Engineer: The target is a bacterial DUF4160 domain-containing protein: MQKSGLCYEKFVTNEMPMPTVLLLLGWRLFFYANEGSEPIHIHCRKGDMECKFWLNTQSFDIEEAFSFNVTRAEKRVIRKIIFEHFEYIEKQWELFQGGRNEKTRR

The starting binder is an antibody Fv: VH: QVQLVQSGAEVKKPGASVKVSCKASGYTFTRYPIHWVRQAPGQGLEWVGWIIISEDRTFYAQKFRGRVTMTRDTSISTAYMELSRLRSDDTAVYYCARYIGISSSDEEIEAPWGRGTLVTVSS VL: QAVLTQPPSVSGAPGQRVTISCTGSSSNGGELSSVHWYQQLPGTAPKLLIYEDDYRASGVPDRFSGSKSGTSASLAITGLQAEDEADYYCQSGDRSSYGAVFGGGTQLTVL

How does it sit?

Analyst: The heavy chain covers strand residues W54, F66 and F68, while the light chain meets the loop around N69 and helical R72 and K75. H: and L: mark the antibody chains, numbered sequentially rather than by an antibody scheme; target residues have no prefix. Every structure and binding outcome here is computed, not measured.

Engineer: What does the candidate H:Y32R + L:E52T + L:D54E do?

Analyst: The modelled interaction gets weaker. H:R32 trades tyrosine's hydrogen bond to E63 for a salt bridge, and L:E54 keeps the bridge to R72. L:T52, short and neutral, loses the bridge to K75. That loss may matter, but no swap is isolated.

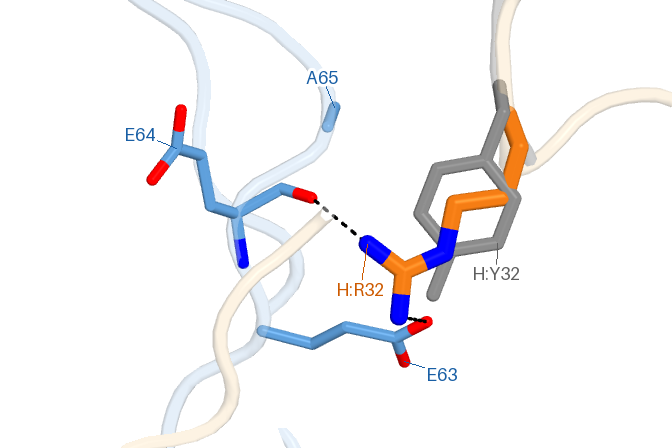
H:Y32R beside target E63, E64 and A65, with the old side chain gray, the new one orange and target residues blue. The close-ups each come from a single predicted structure, whose polar contacts are dashed; the discussion ignores those that don't recur across predictions.

Engineer: And H:R57E?

Analyst: It is expected to reduce affinity sharply. H:R57 forms a salt bridge with E50, despite lying near positive R45. Glutamate would probably repel E50, though the candidate cannot be placed reliably enough to tell.

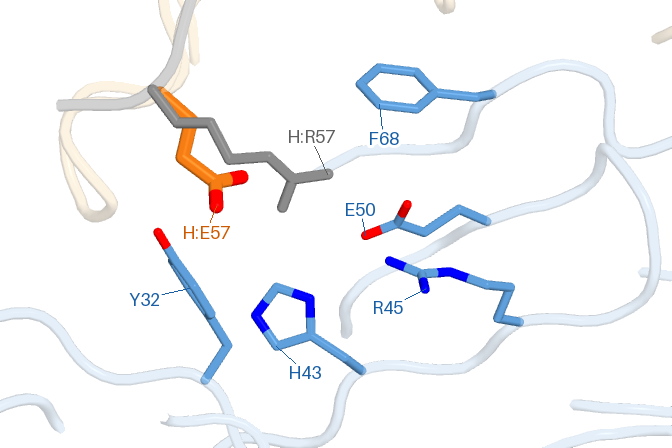
H:R57E laid onto the earlier pose, near target R45, E50 and F68.

Engineer: What about H:T30E + H:G101S + L:G93R?

Analyst: Predicted binding weakens. H:E30 only grazes W54, as threonine does. H:S101 and L:R93 turn marginal contacts into hydrogen bonds to the backbones of E64 and S67, respectively. Elsewhere, H:E55 loses its hydrogen bond to H43, and H:Y99 its contact with A65. Filling the glycine positions may disturb neighbours, but the cause is unresolved.

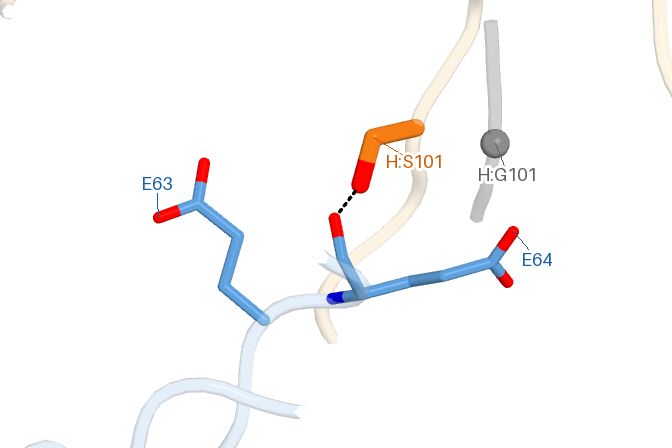
H:G101S beside target E63 and E64.

Engineer: How does H:I102S fare?

Analyst: Expected affinity is essentially unchanged. Serine adds hydrogen bonds to E64 and R79 and preserves the main-chain bonds to E64. The new bonds may merely replace ones with water. The starting design remains the current lead.

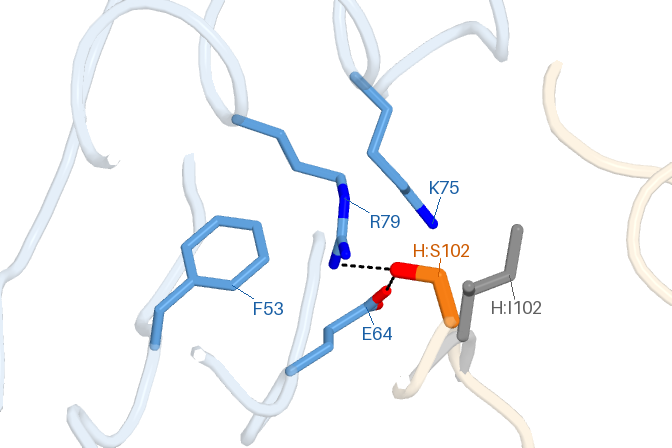
H:I102S among target F53, E64, K75 and R79.

Engineer: What happens with L:D53E?

Analyst: The modelled interaction gets stronger, making this the current lead. Aspartate hardly reaches R72 from CDR-L2, whereas glutamate lies against it and forms a salt bridge. The extra methylene plausibly brings the same charge within range.

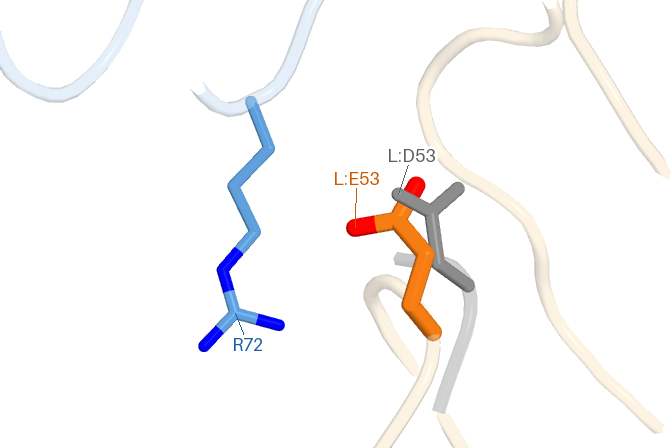
L:D53E beside target R72.

Engineer: And H:Y99I on that background?

Analyst: This swap is expected to reduce affinity. The CDR-H3 tyrosine hydrogen-bonds to E64 and S67 and rests against F66. Isoleucine, lacking the ring and hydroxyl, holds no lasting contact, and H:I52 and H:F59 also lose touch with F68.

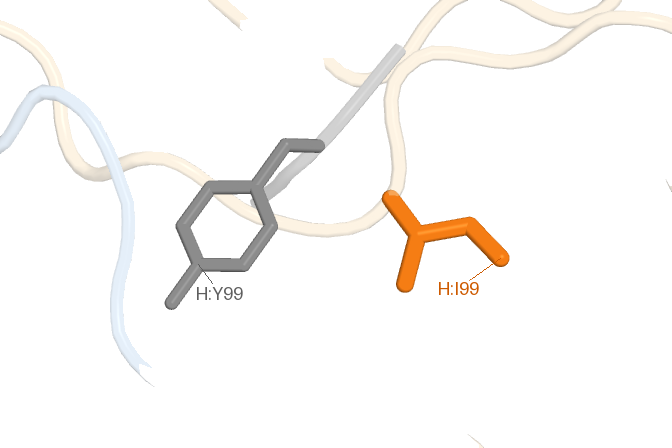
H:Y99I, with the earlier binder laid onto the new pose.

Engineer: What does L:Y98R do?

Analyst: It strengthens the modelled interaction and joins the current lead. Tyrosine in this CDR-L3 position leans on F68; arginine keeps that contact and adds a salt bridge to E50. A long side chain with a positive tip seems suited to an aromatic surface bordered by an acid.

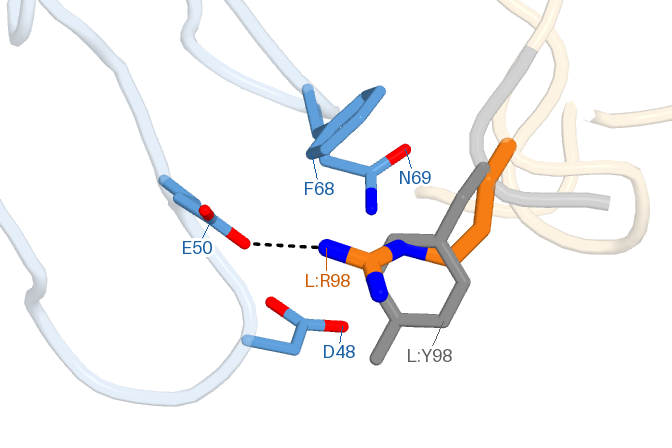
L:Y98R among target D48, E50, F68 and N69.

Engineer: How about H:G101Y + H:I102R + L:S33Y?

Analyst: Predicted affinity stays about level, so none is kept. The tyrosines turn glancing contacts into closer ones, H:Y101 with E63 and L:Y33 with N69. Meanwhile, H:R102 gives up isoleucine's backbone bonds to E64 and its contact with R79. Gains and losses may cancel.

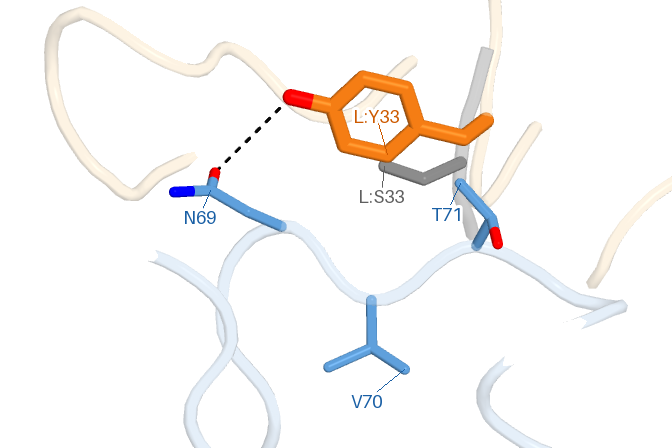
L:S33Y beside target N69, V70 and T71.

Engineer: And H:E55N + H:G101R + L:E52Y?

Analyst: The modelled interaction gets much weaker, with no dependable arrangement of the complex. In the current lead, H:E55 pairs with K52 and L:E52 with K75. Removing those charges while putting a bulky residue at H:101 could explain it, but their shares cannot be separated.

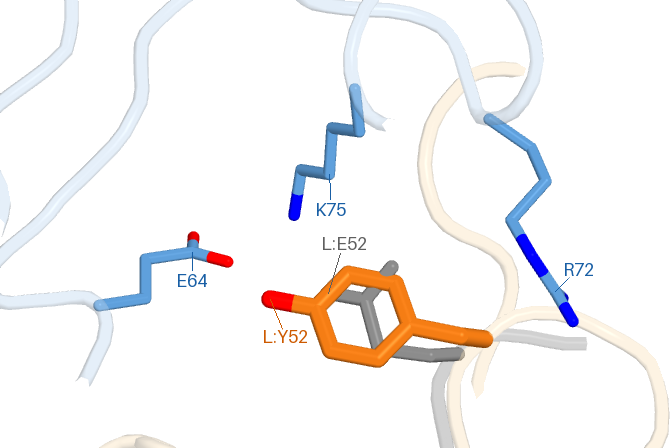
L:E52Y laid onto the earlier pose, near target E64, R72 and K75.

Engineer: What comes of H:R31Y + H:S54G + H:Y99G?

Analyst: A large drop in expected affinity, and the binder's placement becomes uncertain. The swaps remove the side chains behind H:R31's salt bridge to E63, H:S54's hydrogen bond to K52 and H:Y99's contacts from E64 to S67. Any of these losses could contribute.

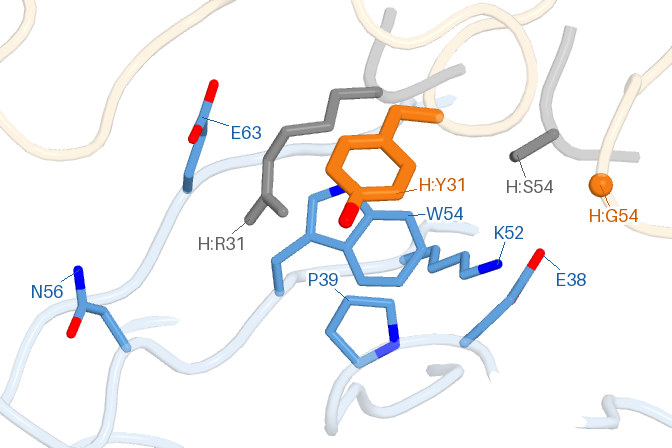
H:R31Y + H:S54G near target K52, W54 and E63.

Engineer: What about H:I100V + H:S104R + H:E110M?

Analyst: Together they are expected to enhance affinity, and all enter the current lead. The contacts do not explain why. Neither H:100 nor H:110 steadily touches the target, before or after. H:R104 still meets F83, but loses serine's hydrogen bonds to D61 and I62 and sits near the like-charged R79.

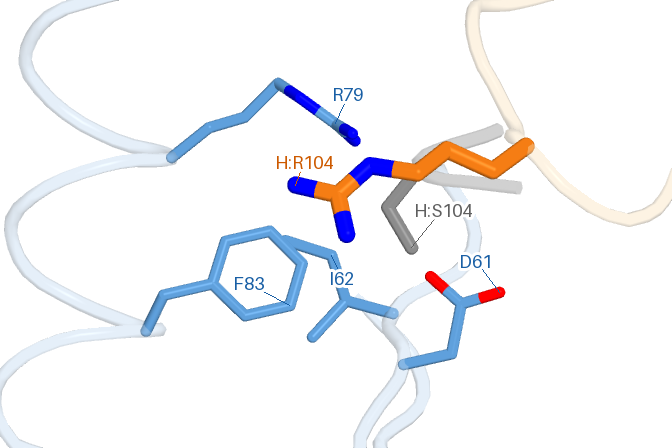
H:S104R among target D61, I62, R79 and F83.

Engineer: And reverting with H:R104S alone?

Analyst: The modelled interaction is about as strong, so the current lead keeps arginine. Serine rests against D61 instead of F83. This suggests the preceding gain owes more to H:I100V, H:E110M or both, perhaps through the shape of CDR-H3.

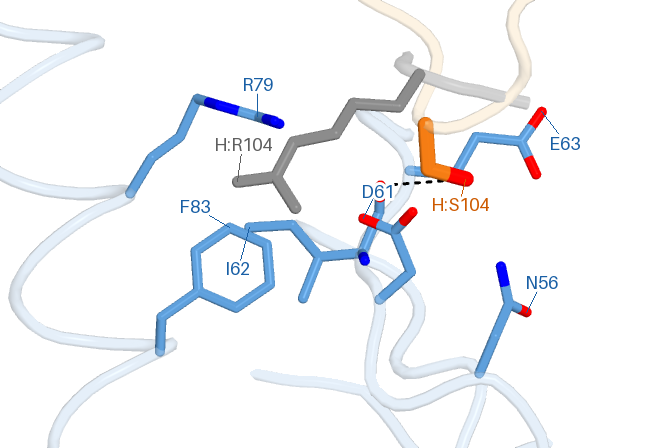
H:R104S near target D61, I62, R79 and F83.

Engineer: How does H:Y99E fare?

Analyst: Predicted binding is far weaker, and no trustworthy pose emerges. Glutamate cannot reproduce the ring's fit along E64, A65 and F66, and it would probably put negative charge beside E64.

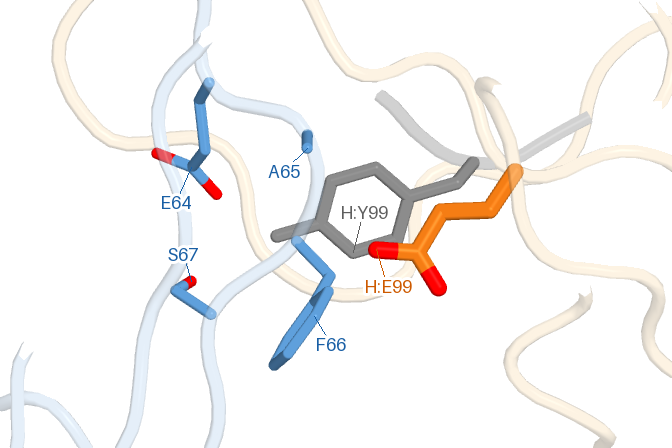
H:Y99E beside target E64, A65, F66 and S67.

Engineer: What does H:S103D do?

Analyst: It makes no real difference to expected affinity and is not kept. Serine just brushes I62 and E63. Aspartate settles against E63, but repulsion between the acids may offset the closer fit.

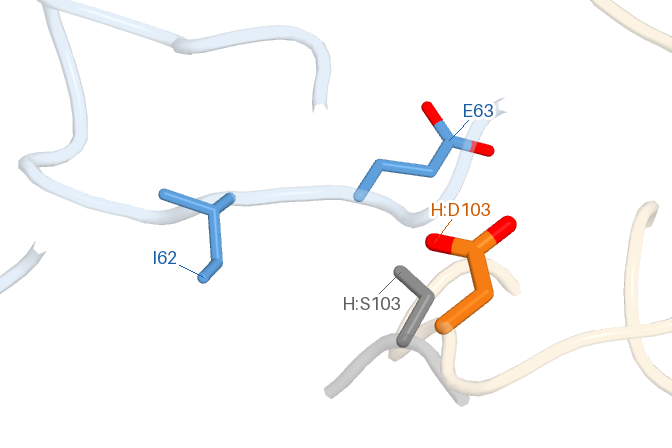
H:S103D beside target I62 and E63.

Engineer: And H:Y99I on the current lead as it now stands?

Analyst: Here it is expected to reduce affinity greatly. Isoleucine again keeps none of tyrosine's contacts. H:Y32 also stops resting against E63, and H:I102 loses its backbone pairing with E64, suggesting that H:Y99 helps seat its neighbours along the strand.

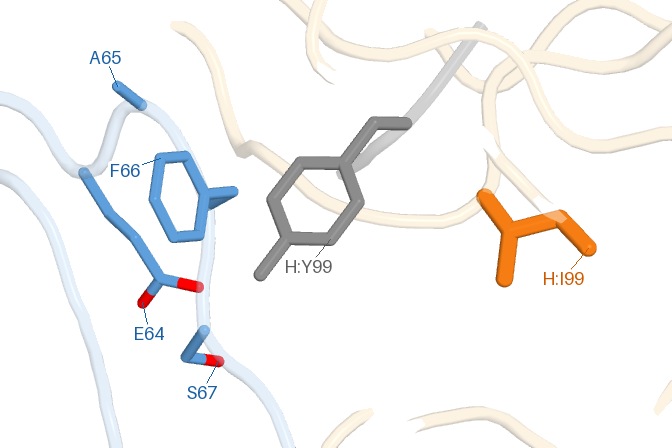
H:Y99I beside target E64, A65, F66 and S67.

Engineer: Which design comes out best overall?

Analyst: The one carrying L:D53E + L:Y98R + H:I100V + H:S104R + H:E110M. Its modelled interaction is far stronger than the starting design's, and its interface is predicted with confidence.

Its sequence is: VH: QVQLVQSGAEVKKPGASVKVSCKASGYTFTRYPIHWVRQAPGQGLEWVGWIIISEDRTFYAQKFRGRVTMTRDTSISTAYMELSRLRSDDTAVYYCARYVGISRSDEEIMAPWGRGTLVTVSS VL: QAVLTQPPSVSGAPGQRVTISCTGSSSNGGELSSVHWYQQLPGTAPKLLIYEEDYRASGVPDRFSGSKSGTSASLAITGLQAEDEADYYCQSGDRSSRGAVFGGGTQLTVL

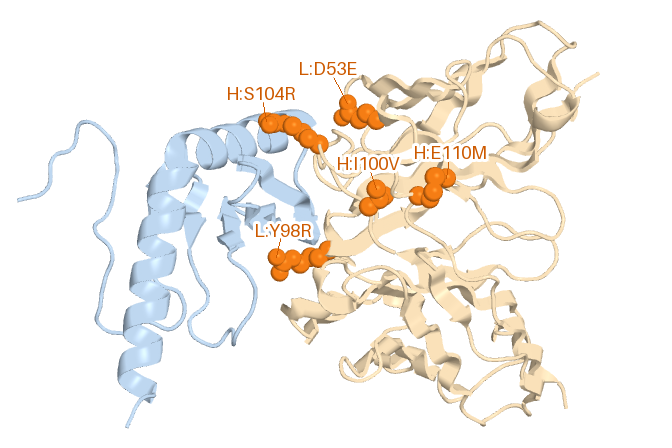
The final complex, with the target pale blue, the binder pale orange and side chains that differ from the start as orange spheres.

Engineer: What does this target want from a binder?

Analyst: The predictions favor tyrosine at H:99, offering both a ring and hydrogen bonding to the E64 to S67 strand. Nearby, H:I102 pairs with the backbone of E64, where serine serves about equally. Hydrophobic H:W50, H:I52 and H:F59 cover the F66 and F68 patch, though no swap tests them.

Around that core, they favor matched charges with enough reach: arginines at H:57 and L:98 for E50, and glutamate at L:53 for R72. The pairings of H:R31 with E63, H:E55 with K52 and L:E52 with K75 look worth preserving, and H:V100 and H:M110 worth carrying, although that evidence comes from combined swaps. H:103 tolerates serine or aspartate, and H:104 serine or arginine.

The predictions argue against isoleucine or glutamate at H:99, an acid at H:57, and assuming that an added contact helps when existing ones are lost alongside it.